# Interface edits in a minibinder against an archaeal Nudix hydrolase domain

The target is a Nudix hydrolase domain-containing protein from Archaea.

Target sequence: MAKEMDKIVASGLVIVKDGKLLVSNDGKDNFFKIPGGKVKFGESLENCAIRELKEEAGFKGKIISKLPTLKLSKKPQTSEKMNIFLYHFMGEIENFKNNFNSFEHFGHKICWVKIDSLNKEDVAPNINFLREKGELK

Starting binder sequence: QLPRTPRGALELLKENGKSMSKEELKAASRNLYALVREAEAAGVDVDAIKDSFYSDVVPELSDEQVDIVVRVQQ

Predicted complex (target, then binder):
């Protein structure tokens, strides 16, 4: 029989440096996101966050600590009903030596954005959620 | 007494997952993950099992139970 609503489990890596947040945009959405994606079967939340950063931006990430989880009952883009579990970890880029403002990696635009100047409508809901909880410092 | 096949492990979680204690849920989930990993290493197609876990098991679990099953993954 049909179930009430599908669930999505996703994990992402929050990287903050000098008051800026590392974000990505895949060209499909009109807003910036924390690098991340759906957790694969048998994959830890931490490894998912690290893998997605590598895939999207080419960086090797390191987990520092766990951040609050956001649960949504609707997709951000379409208001489609869906249970979404967004897991977050504070992280950092290992051996980071290159300064950059923005670049593209396999179709993902990667950039640093000033946390204090972000408009709520320009970012995914979890970025605003974490900022409101004081976790993006 | 945990099932010894990916399908058996999946069915146990489908039938009983939401009524399991935290420790039972951890053990049943770890068993499923291990059996699926073993089947994949042996060249067995387990995509239907993986899909059914997310489509049939996870939606029936409480938020706390979802956190448990995703945290025990390797």
């Amino acid at each position: 029989m049909a179930k009430e609503m599908d669930k999505i489990v996703a994990s992402g890596l929050v990287i903050v440096k000098d008051g800026k947040l590392l974000v990505s945009n895949d060209g499909k959405d009109n807003f910036f996101k924390i690098p991340g994606g759906k957790v694969k079967f048998g994959e830890s939340l931490e490894n998912c966050a690290i893998r997605e950063l590598k895939e999207e931006a080419g960086f090797k990430g390191k987990i520092i600590s766990k951040l609050p989880t956001l649960k949504l009952s609707k997709k951000p883009q379409t208001s489609e009903k869906m249970n979404i579990f967004l897991y977050h970890f504070m992280g950092e880029i290992e051996n980071f030596k290159n300064n950059f403002n923005s670049f593209e990696h396999f179709g993902h635009k990667i950039c640093w954005v000033k946390i204090d100047s972000l408009n709520k409508e320009d970012v995914a809901p979890n970025i605003n959620f974490l900022r409101e909880k004081g976790e993006l410092k | 007494q945990l099932p010894r096949t990916p399908r058996g492990a999946l069915e146990l979680l489908k039938e009983n997952g939401k009524s399991m204690s935290k420790e039972e849920l951890k053990a049943a989930s770890r068993n499923l993950y291990a059996l699926v990993r073993e089947a994949e290493a042996a060249g067995v197609d387990v995509d239907a099992i993986k899909d059914s876990f997310y489509s049939d098991v996870v939606p029936e679990l409480s938020d706390e139970q979802v956190d448990i099953v995703v945290r025990v993954q390797q």

Every structure and outcome here reflects a computed prediction of the interface rather than a laboratory measurement.

## Round 1

The variant p.Tyr33Arg/p.Pro59Val/p.Asp63Glu comes out behind the starting design in the prediction, so that design remains the baseline. In it, binder Tyr33 rests against target Phe41 and Gly42, Pro59 grazes target Met5 and Lys7, and Asp63 meets target Lys71 and Phe85. The variant cannot be placed reliably, but a charged arginine may be a poorer partner than tyrosine for the target's Phe41 ring.

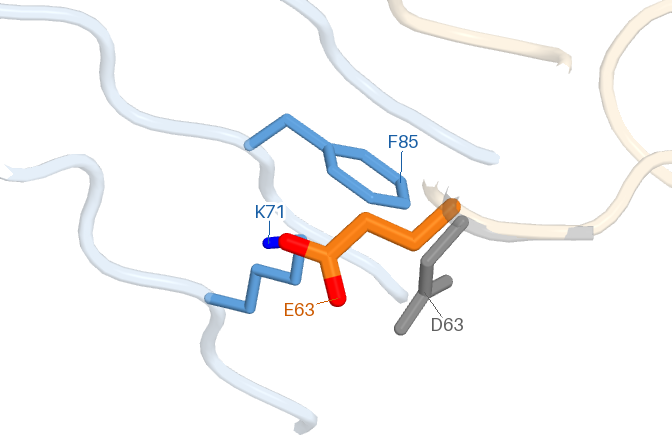
Binder p.Asp63Glu near target Lys71 and Phe85, overlaid on the baseline pose, with the old side chain gray, the new one orange and target residues blue. The close-ups each come from a single predicted structure, whose polar contacts are dashed; the text counts only contacts that most of the models share.

## Round 2

Predicted binding is weaker with p.Tyr33Phe/p.Asp56Asn/p.Val70Ile, and the baseline stays. Binder Tyr33 loses its hydroxyl, while Asp56 has no steady contact to lose. Val70, in binder helix 4, sits against target Val9, Leu45 and Tyr87. Isoleucine might crowd this hydrophobic patch, although no dependable pose is available to support that.

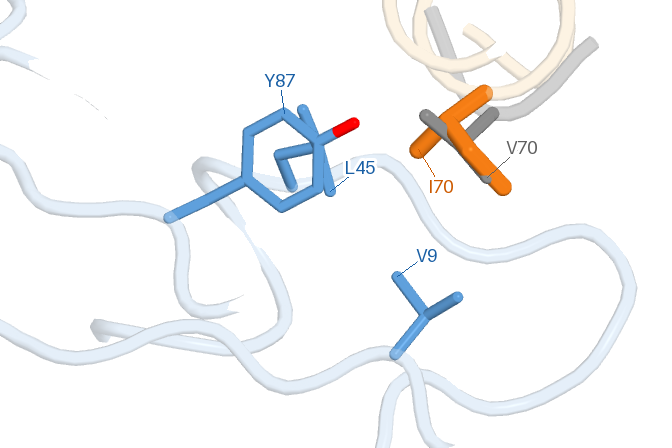
Binder p.Val70Ile with target Val9, Leu45 and Tyr87.

## Round 3

The edits p.Lys50Tyr/p.Pro59Ile/p.Leu61Asn are predicted to diminish binding and are dropped. Lys50, in binder helix 3, lies against target Phe41, and loop residue Leu61 forms a backbone hydrogen bond to target Lys7. The new contacts are uncertain. Lysine's flexible hydrocarbon stem may fit beside the target ring more easily than a bulky tyrosine.

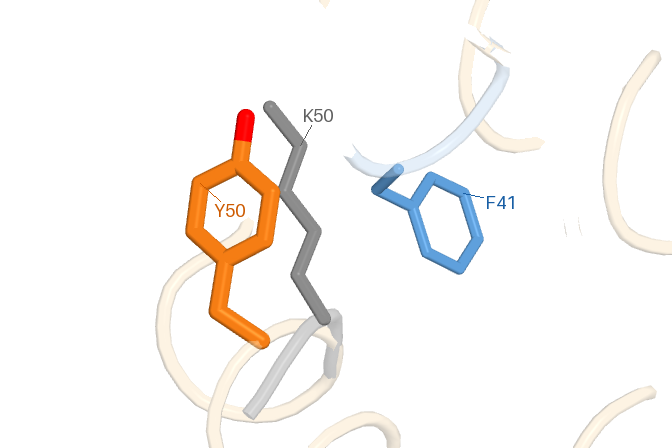
Binder p.Lys50Tyr beside target Phe41, overlaid on the baseline pose.

## Round 4

With p.Asp63Phe/p.Asp67Leu, the design comes out behind in the prediction, leaving the baseline unchanged. Both aspartates sit in binder helix 4, where Asp63 meets target Lys71 and Phe85 and Asp67 hydrogen-bonds to target Tyr87. The variant's placement is unresolved, but its hydrophobic side chains can neither make that bond nor complement the lysine's charge, which may explain the loss.

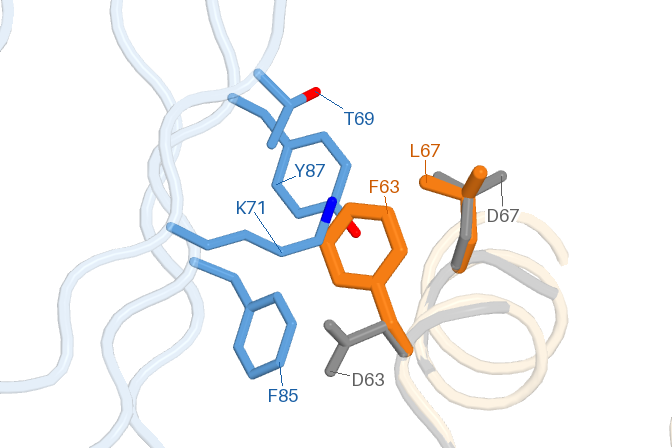
Binder p.Asp63Phe/p.Asp67Leu with target Thr69, Lys71, Phe85 and Tyr87, overlaid on the baseline pose.

## Round 5

Predicted binding is far stronger with p.Pro6Ala/p.Val66Thr/p.Gln73Pro, which becomes the baseline. Binder Thr66 keeps valine's contact with target Phe85 and adds a hydrogen bond to target Lys7, as suits a similarly shaped side chain bearing a hydroxyl. Binder Pro73 gives up glutamine's bond to the target Gly42 backbone but extends its packing from target Gly42 and Glu43 to Ser44. Binder position 6 has no steady contact either way.

Elsewhere, binder Arg71 leaves target Leu45, loses its salt bridge with target Glu46 and ends up near the like-charged target Lys66. The gain cannot be assigned to one edit.

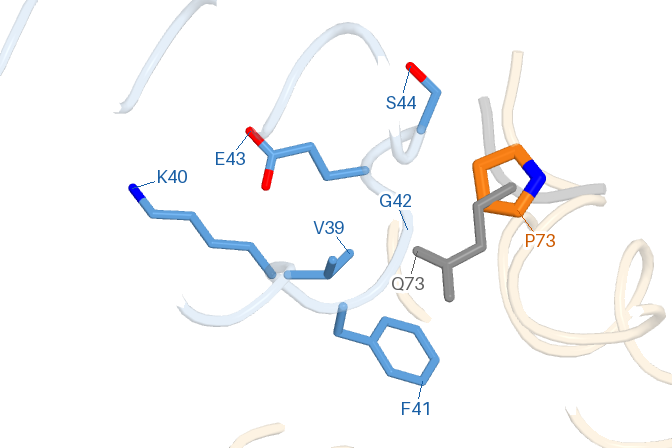
Binder p.Gln73Pro beside target residues Val39 through Ser44.

## Round 6

The pair p.Lys18Arg/p.Arg71Glu is predicted to boost binding and is carried forward. Binder Arg71 had pressed against target Lys66, whereas Glu71 only brushes target Leu45, Lys66 and Tyr87. Relief of charge repulsion is a plausible cause, though the edits are not tested separately. Position 18, in binder helix 1, has no steady contact before or after, and binder Ser55 loses a backbone hydrogen bond to target Lys3.

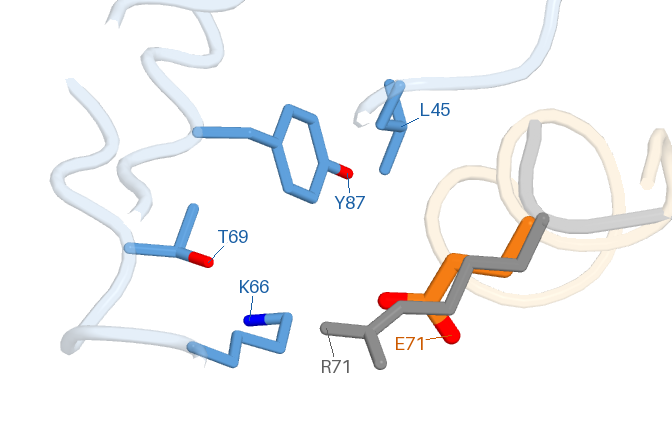
Binder p.Arg71Glu with target Leu45, Lys66, Thr69 and Tyr87.

## Round 7

The variant p.Tyr54Asn/p.Ser62Gln/p.Gln74Ser falls far behind in the prediction and is discarded. In the baseline, binder Tyr54 lies against target Phe41 and hydrogen-bonds to its backbone. Binder Ser62 only skims target Lys7, as Gln74 does target Ser44 and Asn47. Without a reliable pose for the variant, the contacts leave the cause open.

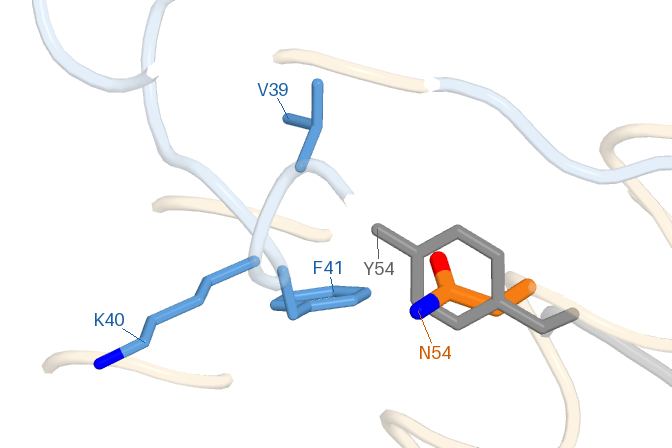
Binder p.Tyr54Asn with target Val39, Lys40 and Phe41, overlaid on the baseline pose.

## Round 8

Introducing p.Lys50Met/p.Pro59Trp/p.Pro73His makes predicted binding much weaker, so the baseline holds. The replaced binder residues all touch the target: Lys50 at Phe41, Pro59 at Asp6 and Pro73 along Gly42 to Ser44. No trustworthy placement emerges. Exchanging two prolines for larger rings could both loosen the backbone and crowd the interface.

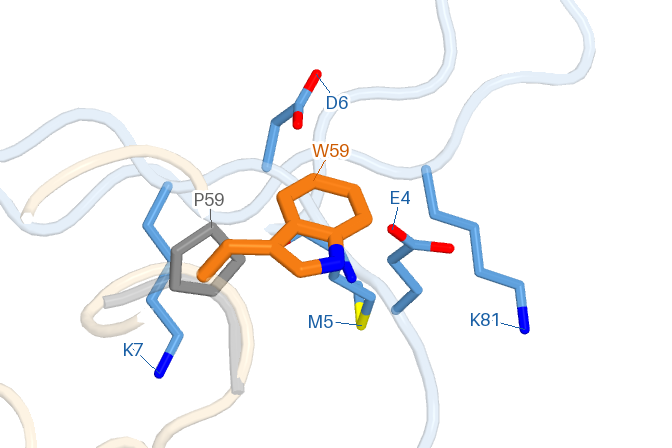
Binder p.Pro59Trp with target Glu4 through Lys7 and Lys81, overlaid on the baseline pose.

## Round 9

The set p.Asp63Asn/p.Asp67Glu/p.Glu71Arg is predicted to diminish binding sharply and is not kept. In the baseline, binder Asp67 forms a salt bridge with target Lys71 as well as its bond to target Tyr87. The edits lengthen this acid, neutralize binder position 63 and restore a positive charge at 71. The resulting pose is uncertain, but a less negative surface may suit target Lys66 and Lys71 poorly.

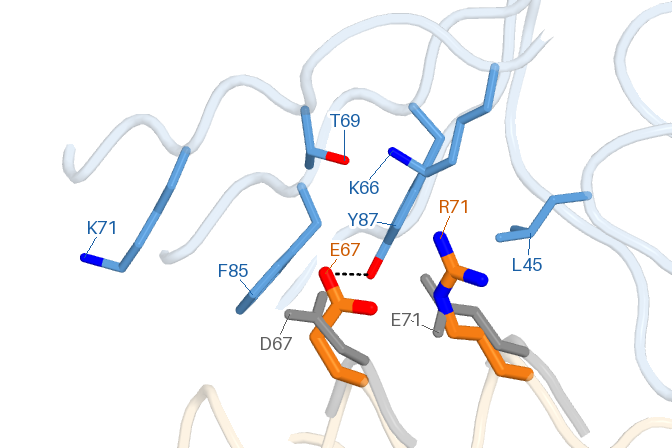
Binder p.Asp67Glu/p.Glu71Arg with target Leu45, Lys66, Thr69, Lys71, Phe85 and Tyr87.

## Round 10

With p.Val36Ile/p.Val70Asn/p.Glu71Arg, predicted binding is far weaker, and the baseline stands. The binder adopts a different pose, with position 36 in helix 2 moving from target Phe41 to Met5. Binder Asn70 trades valine's hydrophobic patch for hydrogen bonds to target Lys7 and Tyr87 and contact with Phe85. Binder Arg71 regains target Leu45 and the Glu46 salt bridge. These polar bonds apparently do not compensate for the lost packing.

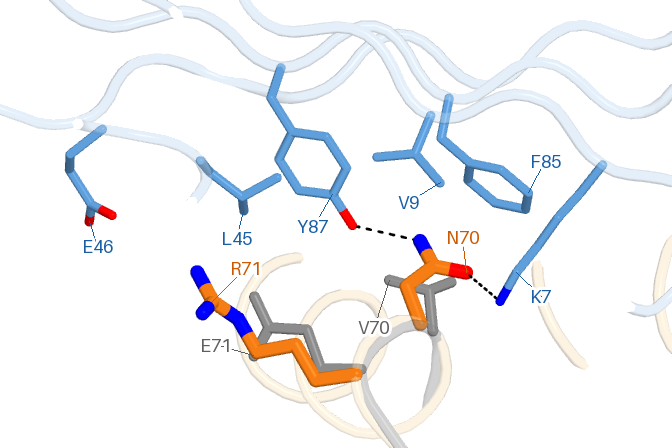
Binder p.Val70Asn/p.Glu71Arg with target Lys7, Val9, Leu45, Glu46, Phe85 and Tyr87, with the baseline overlaid on the new pose.

## Round 11

The combination p.Thr66Met/p.Val70Phe/p.Pro73Asn comes out far behind in the prediction and is set aside. Binder Met66 still meets target Phe85 but lacks the hydrogen bond to target Lys7, and Asn73 lets go of the target loop. Binder Phe70 keeps target Val9 and Leu45, swaps Tyr87 for Val39 and adds a backbone bond to Leu45. The salt bridge to target Lys71 passes from binder Asp67 to Asp63, suggesting that the larger side chains shift helix 4.

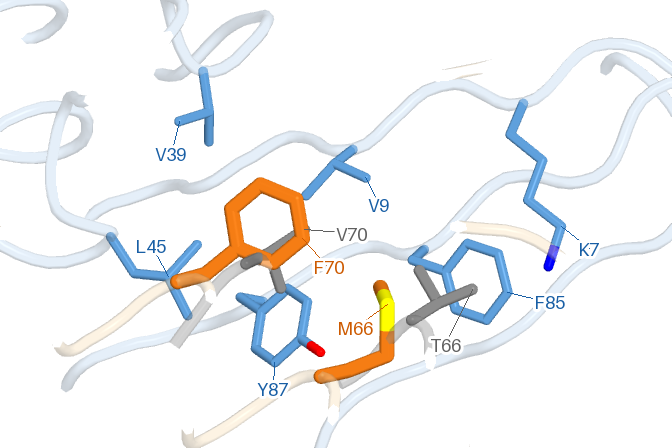
Binder p.Thr66Met/p.Val70Phe with target Lys7, Val9, Val39, Leu45, Phe85 and Tyr87.

## Round 12

Predicted binding weakens with p.Tyr54Phe/p.Val58Met/p.Thr66Val, and the baseline is retained. Each edited binder position loses a hydrogen bond. Phe54 touches target Lys40 and Phe41, and Val66 touches target Lys7 and Phe85, but both lack the former hydroxyl. Met58 only grazes target Lys7 and Val9, without valine's backbone bond to Lys7. Binder Pro73 also leaves the target loop. Packing alone may serve target Lys7 less well than polar partners do.

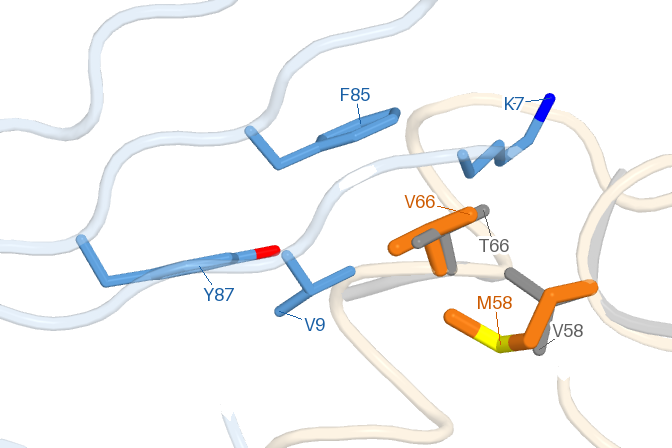
Binder p.Val58Met/p.Thr66Val with target Lys7, Val9, Phe85 and Tyr87.

## Round 13

The edits p.Arg18Ile/p.Val36Trp/p.Glu60Ser are predicted to diminish binding greatly and are dropped. Of the replaced binder residues, only Val36 has a steady partner, target Phe41. Tryptophan may be too large among the binder side chains surrounding that ring, although the variant cannot be positioned with confidence.

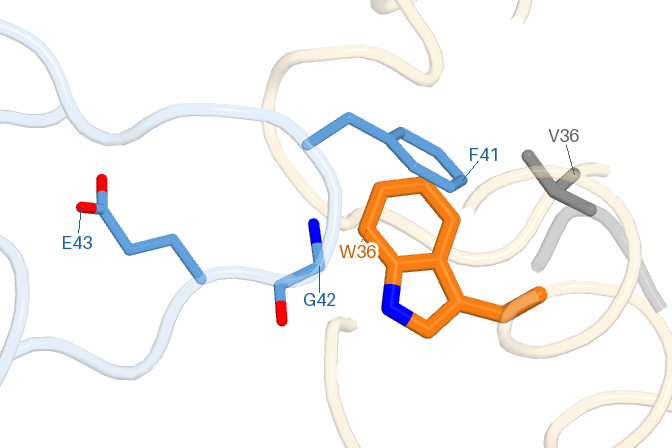
Binder p.Val36Trp with target Phe41, Gly42 and Glu43, overlaid on the baseline pose.

## Round 14

The pair p.Tyr33Phe/p.Asp45Asn lands far behind in the prediction, so the baseline stays. Binder Phe33 keeps target Phe41 but loses Gly42, and binder Pro73 leaves target Gly42 to Ser44 while Gln74 picks up Gly42. Binder loop position 45 has no steady contact in either design. The tyrosine hydroxyl may help seat the target loop, but an indirect effect of removing the aspartate's charge remains possible.

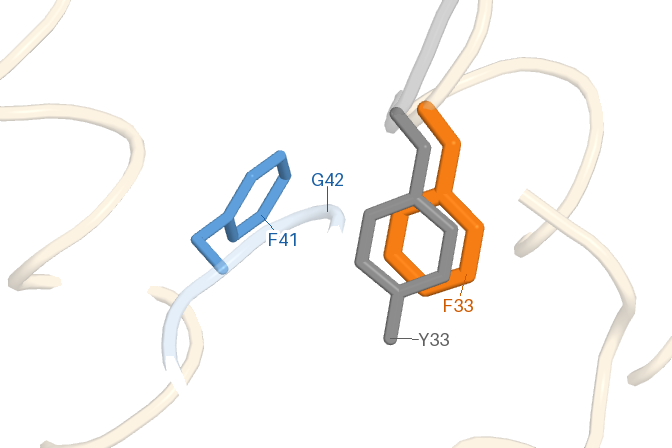
Binder p.Tyr33Phe with target Phe41 and Gly42.

## Round 15

Predicted binding is much weaker for p.Tyr54Met/p.Pro59Gly/p.Asp67Glu, which is not carried forward. Binder Met54 loses target Phe41 and merely skims Val39, while Gly59 exchanges target Asp6 for faint contacts with Ala2, Lys3 and Lys7. Binder Glu67 keeps the salt bridge to target Lys71, but the bond to target Tyr87 passes to binder Glu71. A longer acid and a more flexible helix 3 may both disturb the fit.

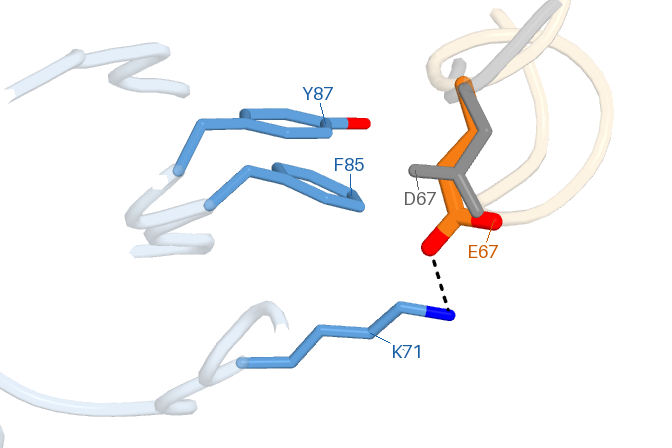
Binder p.Asp67Glu with target Lys71, Phe85 and Tyr87.

## Round 16

The variant p.Tyr54Glu/p.Glu60Tyr/p.Glu71Asp comes out ahead in the prediction and becomes the baseline. Where binder Glu60 had no steady partner, Tyr60 lies against target Met1, Ala2 and Lys3, and neighboring Pro59 also gains Lys3. The broad ring's new contacts may offset the loss at binder position 54, where glutamate no longer holds target Phe41. Binder Asp71 retains the negative charge and just brushes target Leu45, while Val72 takes over target Gly42 and Ser44 from binder Pro73.

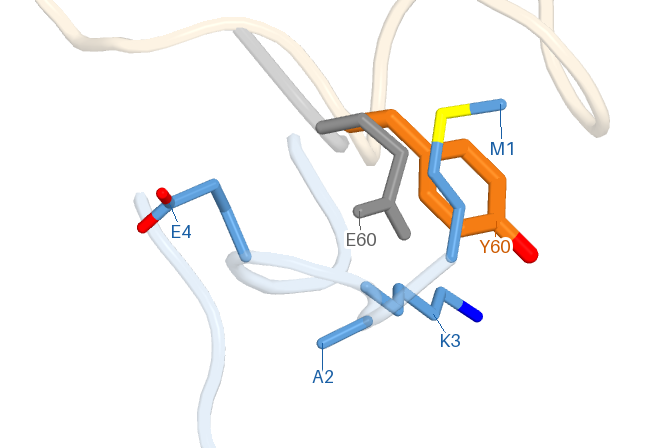
Binder p.Glu60Tyr with target Met1, Ala2, Lys3 and Glu4.

## Round 17

Applying p.Tyr33Phe/p.Glu54Met is predicted to diminish binding greatly, and the baseline is kept. Binder Phe33 retains target Phe41 and Gly42, and Met54 adds only glancing contact with target Val39 and Phe41. These local contacts do not explain the drop. The visible losses lie elsewhere, as binder Val58 stops packing against target Lys7 and Val72 leaves target Gly42 and Ser44.

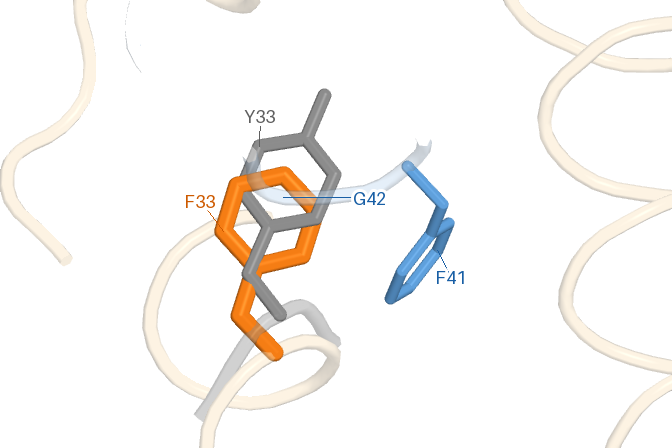
Binder p.Tyr33Phe beside target Phe41 and Gly42.

## Final design

The best design is that of round 16, with predicted binding far stronger than at the start and a confidently modelled interface. It differs from the start by p.Pro6Ala/p.Lys18Arg/p.Tyr54Glu/p.Glu60Tyr/p.Val66Thr/p.Arg71Asp/p.Gln73Pro.

Final binder sequence: QLPRTARGALELLKENGRSMSKEELKAASRNLYALVREAEAAGVDVDAIKDSFESDVVPYLSDEQTDIVVDVPQ

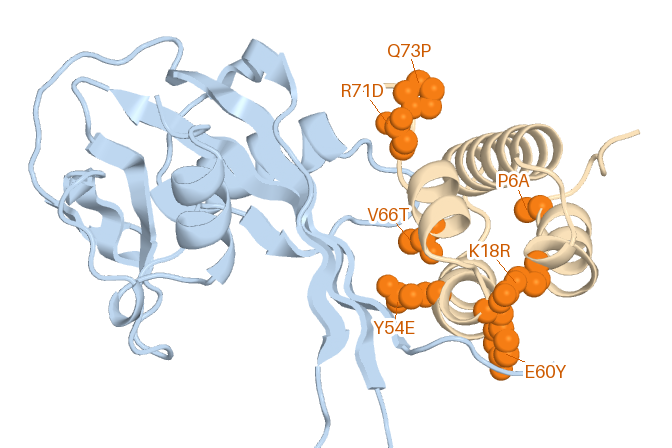
The final complex, with the target pale blue, the binder pale orange and side chains that differ from the start as orange spheres.

## What the predictions favor

The predictions favor surrounding target Phe41 with aromatic and aliphatic groups, supplied by binder Leu32, Tyr33, Val36, Lys50 and Phe53. Every variant replacing binder Tyr33 falls behind, even with phenylalanine, whereas Tyr54 can be given up in at least one combination.

On binder helix 4, they favor a compact hydrophobic residue at 70 against target Val9, Leu45 and Tyr87, and short acids at 63 and 67. In the final model, binder Asp63 hydrogen-bonds to target Asn83, and Asp67 engages target Lys71 and Tyr87. A small hydroxyl-bearing residue suits binder position 66, touching target Phe85 and joining the backbones of binder Val58 and Leu61 in bonding to target Lys7.

At the edges, the favored design covers the target's N-terminal stretch with Pro59 and an aromatic residue at 60, and pairs Arg18 with target Glu4. Binder Val72 lies along target Gly42 to Ser44, and Gln74 hydrogen-bonds to target Asn47.

The predictions disfavor extra bulk at binder positions 36 and 70, a polar residue at 70, hydrophobic replacements for the helix 4 aspartates, loss of Pro59 and a positive charge at 71. Because every round combines edits, these preferences are inferred from groups of changes rather than established one residue at a time.